The target is a 4'-phosphopantetheinyl transferase superfamily protein from Mycobacterium.

Target sequence: MVGRSGAVRSVGIDAEPHDVLPNGVLDAISLPAERAELSRSMPAGLHWDRILFCAKEATYKAWFPLTERWLGFEDAHITFDADASGMTGRFRSRILIDPSALSGPPLTTLSGRWSVERGLVLTAIVL

Starting nanobody, numbered sequentially along the chain: EVQLVESGGGLVQPGGSLRLSCAASDYIFRYSSVGWYRQAPGKGREFVAAIFGKDTTYYADSVKGRFTISRDNSKNTVYLQMNSLRAEDTAVYYCAATGLDGSPKLYWGQGTQVTVSS

Predicted structure:
């Protein structure tokens, strides 16, 4: 909904190479429940560790201008859906700390899209 | 045990400069988001500056144009360059980071004192 008369409240975008994270990084950027969900229900052939990291980056980039409060990797629980192609989809970032913003409604859940193409992972949240 | 170590605090005159450092031994520190917070006596901890990922920085309005956060991954260090210091900048400065030691938890340093006094 870019370009409508209503103002965009915040944007968080991230781009990452589509390959595995280095050893140890997945555990450092994710919750146990997130890791279990990725291994159980997501399409094979994608690097979900990198996609999750990319989504975490987009989340705090959208979050911080509205709150000026720290959002750590443990402070958001991200869930994913895949479209029929298996190369694009949506994600939701459930905020696990006080969701209050400096102004406007609280940021209880942020919604975004992910895609993998041309060797890149892209994630975006538009509020 | 991985620790965040702040250094570079001290006593400085108004208008002076200091550079704070925040370092960790964990080589995955380059994937951590890092922030600086400060706490003056009798006040709550307040946000100063943050660097998220490789290219995204944020500053509190009170420090914009005077403070610069930067990252040197070859040294596993994040810096806070503080210029044009004022008495109101007097505080203990804390480094915070997430994603250390294989854990998504938030880690705080022990703090370094900055005192701006004429």
């Amino acid at each position: 909904m870019v370009g409508r008369s209503g103002a965009v409240r915040s944007v968080g975008i991230d781009a990452e190479p589509h390959d595995v994270l280095p050893n140890g990084v997945l555990d450092a950027i994710s919750l146990p429940a997130e890791r279990a969900e990725l291994s159980r229900s997501m399409p094979a052939g994608l690097h979900w560790d990198r996609i999750l990291f990319c989504a975490k980056e987009a989340t705090y980039k959208a979050w911080f201008p509205l709150t000026e409060r720290w959002l750590g990797f443990e402070d958001a629980h991200i869930t994913f859906d895949a479209d029929a192609s298996g190369m694009t989809g949506r994600f939701r970032s459930r905020i696990l700390i006080d969701p209050s913003a400096l102004s406007g409604p609280p940021l209880t859940t942020l919604s975004g899209r992910w895609s993998v193409e041309r060797g890149l992972v892209l994630t975006a949240i538009v509020l | 045990e991985v620790q965040l170590v702040e250094s570079g605090g001290g006593l400085v005159q108004p208008g002076g400069s200091l550079r704070l450092s925040c370092a960790a031994s964990d080589y995955i520190f380059r994937y951590s988001s890092v922030g600086w917070y400060r706490q003056a006596p009798g006040k709550g901890r307040e946000f100063v500056a943050a660097i998220f990922g490789k290219d995204t920085t944020y500053y509190a309005d009170s420090v914009k144009g005077r403070f610069t956060i930067s990252r040197d991954n070859s040294k596993n260090t994040v810096y806070l360059q503080m210029n044009s210091l004022r008495a109101e900048d007097t505080a203990v400065y804390y480094c915070a980071a997430t994603g250390l030691d294989g854990s998504p938890k938030l880690y705080w340093g022990q703090g370094t004192q900055v005192t701006v006094s004429s």

All structures and outcomes here are computed predictions rather than measurements, and real binding may differ.

The first step pairs Y58M in CDR2 with G102Y in CDR3, and the result is a large predicted loss. Beforehand, binder Y58 rests against target F64 and P65, while binder G102 only grazes target G24, D27 and A28. The variant has no reliable placement on the target. Losing an aromatic surface or crowding the CDR3 loop could be responsible, but the two replacements cannot be judged separately. The starting design remains the current lead.

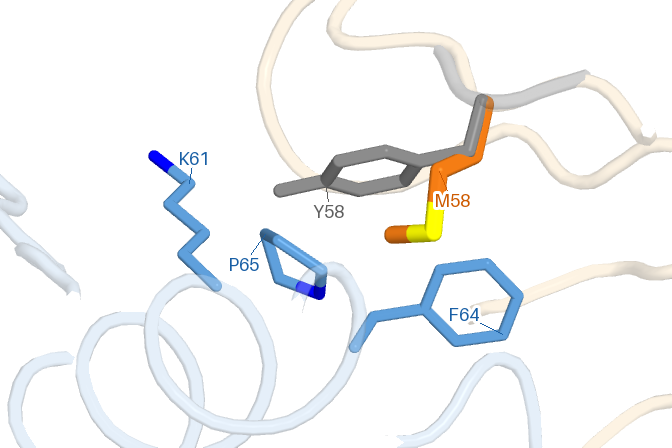
Y58M near target K61, F64 and P65, with the variant laid onto the earlier pose, the old side chain in gray, the new one in orange and target residues in blue. Here and below, any dashes link polar atoms that lie close in one sampled model; the text goes by what most predictions agree on, which may be fewer bonds.

Next, Y31L in CDR1 and L106N in CDR3 are together predicted to be severely damaging. In the current lead, Y31 lies against a nonpolar patch of target L21, P22, V25 and F53, and binder L106 touches target W70 while its backbone hydrogen-bonds to target E74. No convincing complex emerges for the variant. Both replacements remove nonpolar surface, so either might be the cause, and neither is kept.

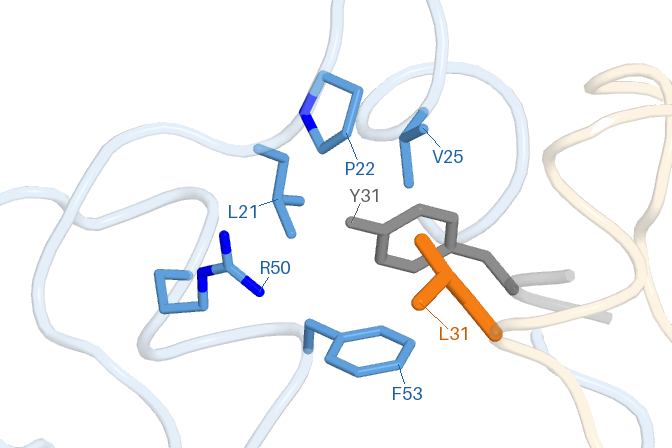
Y31L beside target L21, P22, V25, R50 and F53.

V34W, in CDR1, underperforms badly in silico and is dropped. Binder V34 hardly reaches target W70, and with tryptophan there the binding mode becomes uncertain. This position usually points into a nanobody's core, so the bulky ring may disturb the support for the loop.

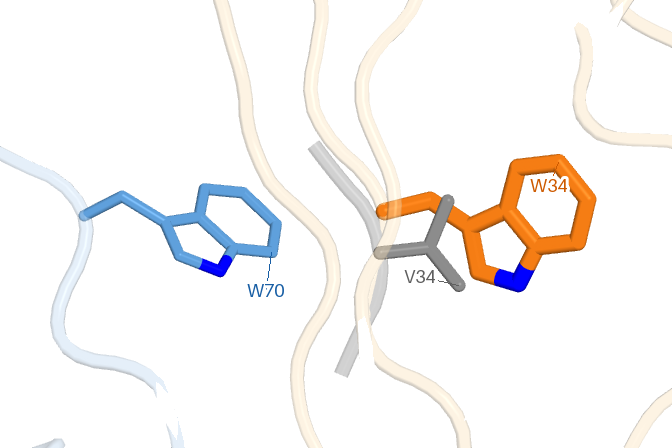
V34W with target W70.

With A50F in CDR2, the nanobody is expected to be a much weaker binder. The alanine makes only glancing contact with target W70, and the variant cannot be placed with confidence. A rigid phenyl ring may not fit the available space, though there are no new contacts to confirm that. Alanine stays.

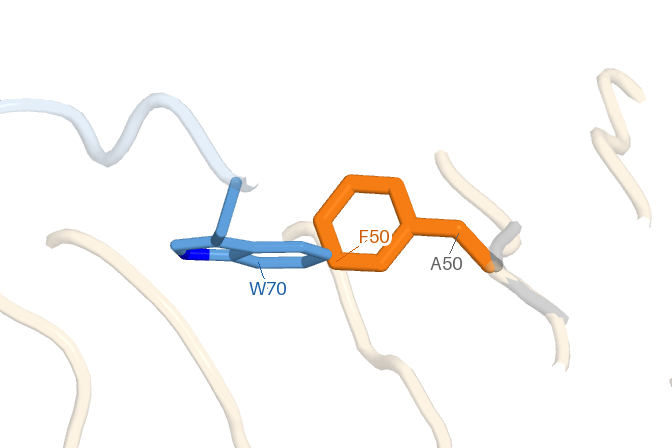
A50F near target W70, with the variant superimposed on the earlier pose.

Combining I28Y in CDR1 with Y58W in CDR2 gives a predicted loss. Binder Y28 keeps the isoleucine's contact with target V25, adds G24 and hydrogen-bonds to the backbone of N23. Binder W58 covers target F64 and P65, as the tyrosine does. Locally this looks reasonable, but the backbone hydrogen bond from binder L106 to target E74 disappears. Perhaps one or both larger rings shift how the nanobody sits. The starting design is still the current lead.

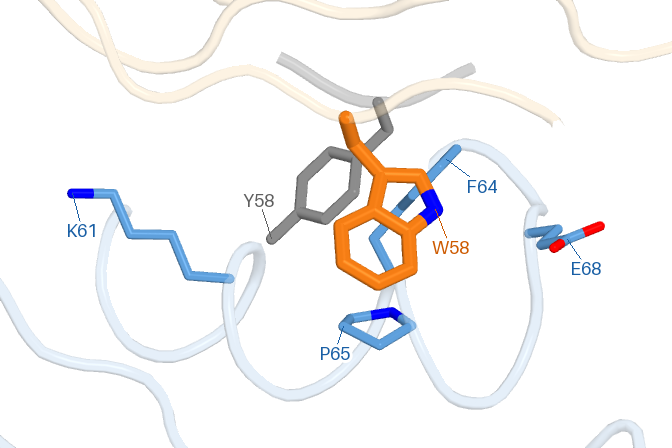
Y58W alongside target K61, F64, P65 and E68.

The next step, S33R in CDR1 with L106R in CDR3, is predicted to be advantageous. Where binder S33 simply touches target W70, R33 forms a salt bridge with target E57, hydrogen-bonds to the backbones of K56 and L71, and lies against Y60, W70 and F73. Arginine suits such a site because its long stem can pass between aromatic rings and deliver a charged tip to an acid and to backbone carbonyls.

Binder R106 stays on target W70 but lacks the leucine's backbone hydrogen bond to E74. Elsewhere, binder Y37 loses its hydrogen bond to the target W70 backbone, and binder F52 and T98 lose contact with target W70 and G72, respectively. The contacts suggest R33 as the source of the gain, but neither replacement is tested alone. Both pass into the current lead.

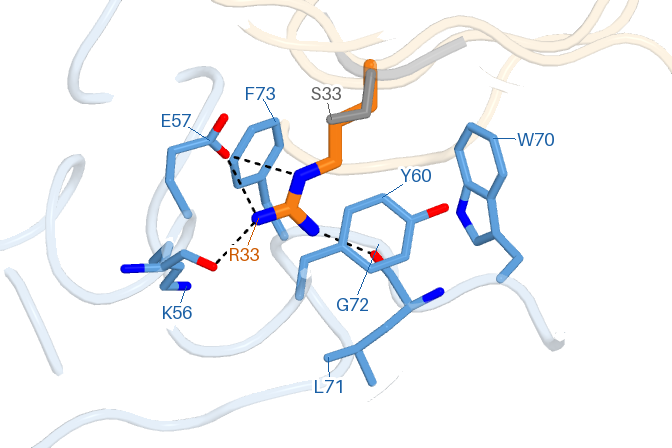
S33R among target K56, E57, Y60, W70, L71, G72 and F73.

On this background, G99N in CDR3 brings a large predicted loss and is discarded. Binder G99 just brushes target A28 and F73. The asparagine finds no lasting partner, and binder P104 comes away from target F73, although binder F52 picks up target F64. Glycine may allow a loop shape or a close approach that a side chain prevents.

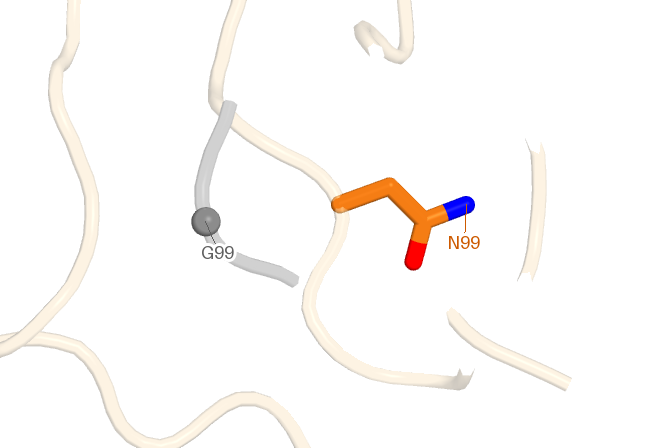
G99N, with the old binder laid onto the new pose and no target residue near enough to draw.

G99D, at the same position, is also predicted to be highly damaging. The light contact with target A28 and F73 gives way to a complex with no dependable arrangement. Since both the neutral amide and the acid fare poorly, charge alone is an unlikely explanation, and glycine's small size or backbone freedom probably matters. G99 is retained.

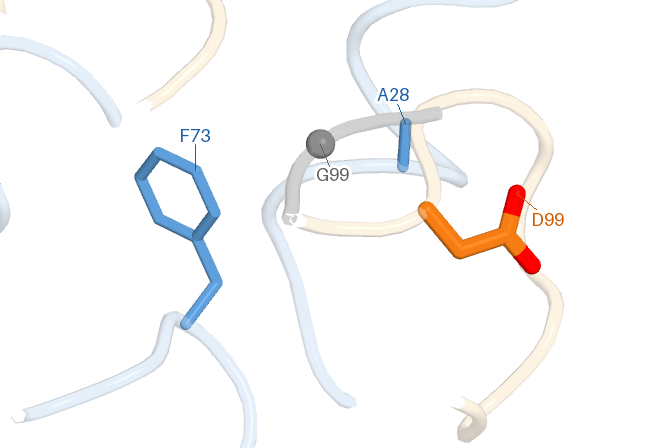
G99D near target A28 and F73, with the variant overlaid on the earlier pose.

T98Y, also in CDR3, is expected to make a far weaker binder. The threonine sits against target W70 and F73, and the tyrosine keeps both and adds G72. Binder Y27 also gains a hydrogen bond to the target N23 backbone, and binder F52 meets target F64. These added contacts do not explain the loss, and the threonine stays.

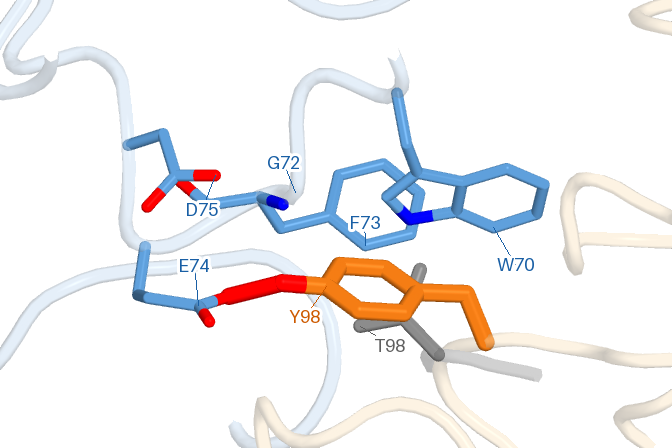
T98Y with target W70, G72, F73, E74 and D75.

G53H in CDR2 outperforms the current lead in silico. The glycine scarcely contacts target E57, whereas the histidine ring settles against the target's F53. Next door, binder K54 gains a salt bridge with target E16 and a hydrogen bond to the backbone of A15. Binder R33 lets go of target Y60, and binder F52 of target K61. The benefit plausibly comes from both the ring contact and the newly engaged lysine. H53 is carried forward.

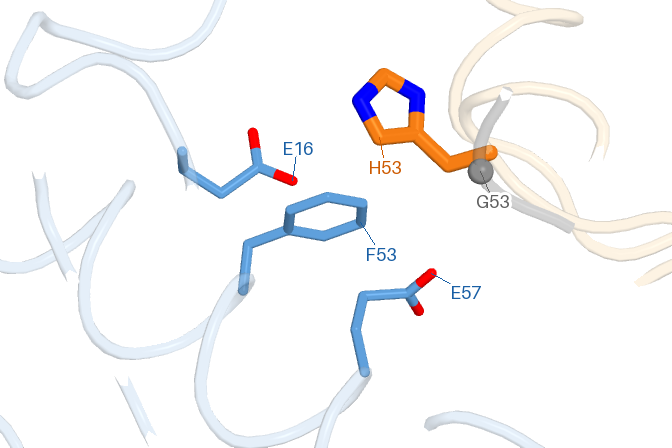
G53H beside target E16, F53 and E57.

The neighbouring replacement K54V is predicted to be damaging. In the current lead, the lysine pairs with the acidic target residues D14 and E16 and hydrogen-bonds to the A15 backbone between them. Valine, short and uncharged, makes no persistent contact. This supports a role for a long, positive side chain at this target strand, and K54 is kept.

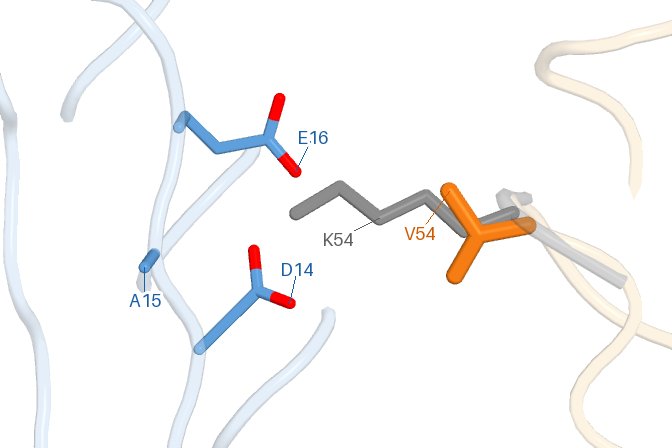
K54V with target D14, A15 and E16.

F52L, in the same loop, yields a predicted gain. The phenylalanine contacts target Y60, while the leucine reaches both Y60 and K61 on that helix. Binder R33 trades target W70 for Y60, binder A96 now meets target W70, and binder T98 recovers target G72. A smaller, branched side chain may let the surrounding surface seat more closely. L52 joins the current lead.

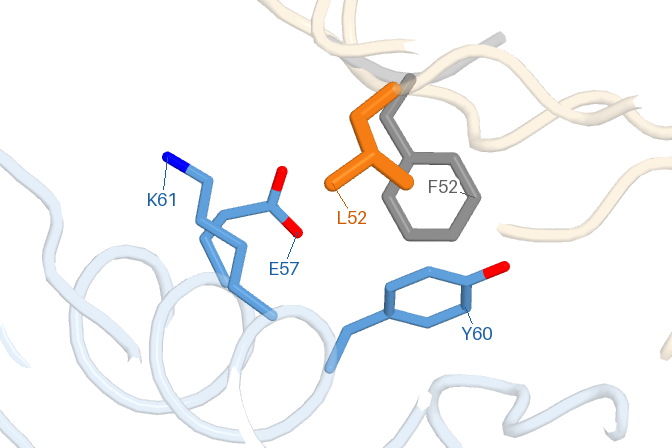
F52L next to target E57, Y60 and K61.

Back in CDR3, P104D underperforms in silico. The proline nestles against target S30, F73 and E74 and shares a backbone-to-backbone hydrogen bond with E74. Aspartate retains only packing against E74, and binder T98 slips off target G72. The likely costs are the loss of a ring that shapes the loop and the placement of one acid beside another. Proline stays.

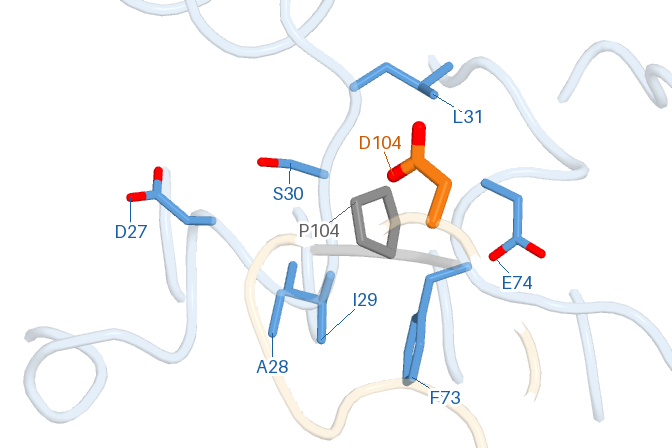
P104D among target D27, A28, I29, S30, L31, F73 and E74.

One position along, K105Y is expected to give a weaker binder. The lysine is only marginally in touch with target E74, and the tyrosine makes fuller contact with it, so packing does not account for the result. Removing a positive charge near that glutamate might. The replacement is not adopted.

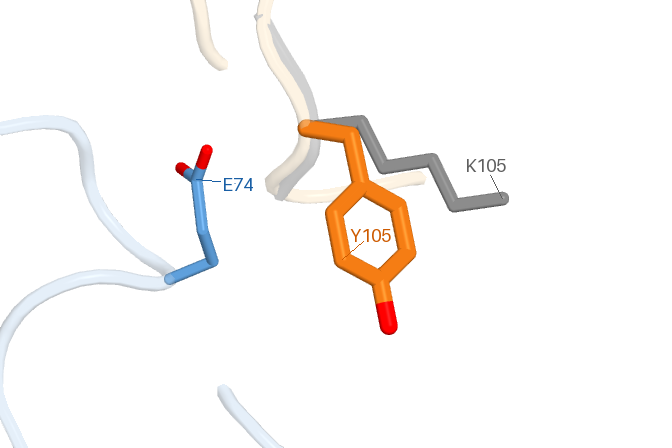
K105Y beside target E74.

A50L in CDR2 is predicted to be tolerated, with essentially no change. The alanine now only skims target Y60, and leucine reaches both Y60 and F64 without evident benefit. Unlike the earlier phenylalanine it seems to fit, though either its shape or the intervening replacements could make the difference. The current lead keeps A50.

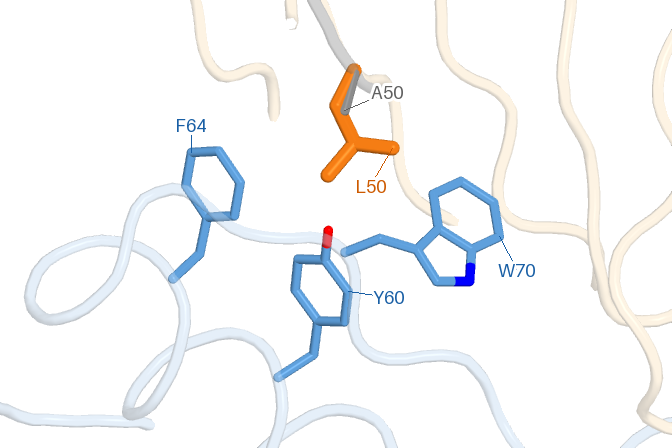
A50L with target Y60, F64 and W70.

Y31N in CDR1 produces a large predicted loss and is set aside. The tyrosine spans target P22, V25 and F53, whereas asparagine holds only V25. The backbone hydrogen bond between binder P104 and target E74 also goes, suggesting that the ring helps steady the interface beyond its own patch. This agrees with the earlier step containing Y31L, although that replacement is not isolated.

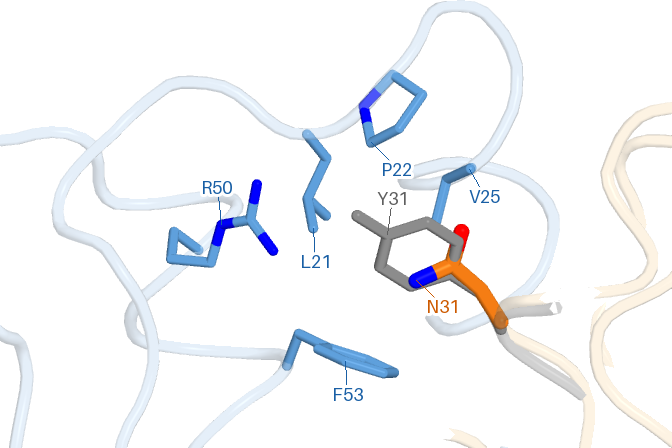
Y31N near target L21, P22, V25, R50 and F53.

The best design overall carries S33R, F52L, G53H and L106R. It has a confidently modelled interface and is expected to be a much stronger binder than the starting nanobody.

Final sequence: EVQLVESGGGLVQPGGSLRLSCAASDYIFRYSRVGWYRQAPGKGREFVAAILHKDTTYYADSVKGRFTISRDNSKNTVYLQMNSLRAEDTAVYYCAATGLDGSPKRYWGQGTQVTVSS

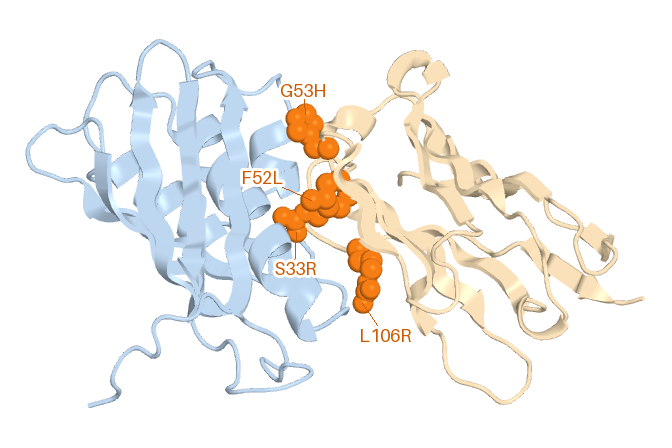
The whole final complex, with the target in pale blue, the binder in pale orange and the side chains that differ from the start as orange spheres.

The predictions favor a binder that covers this target's aromatic surface while bringing positive charges to its acids. In CDR1, that means tyrosine at 31 against target P22, V25 and F53, and arginine at 33 reaching target E57 and nearby backbone, with the caveat that R33 is only assessed together with R106. In CDR2, they favor leucine at 52 against target Y60 and K61, histidine at 53 against target F53, and lysine at 54 for target A15 and E16. In CDR3, they favor keeping the compact T98, the flexible G99, the ring and backbone hydrogen bond of P104, and K105 near target E74. Around these, binder Y37, A96 and R106 cover target W70, and binder F47 and Y58 cover target F64.

The changes to avoid, by the same predictions, are large aromatic rings at binder positions 34, 50 and 98, a small polar residue at 31, asparagine or aspartate at 99, an acid at 104, and removal of the lysines at 54 and 105. Extra contact alone is a poor guide here, since several bulkier side chains touch more of the target with no predicted gain.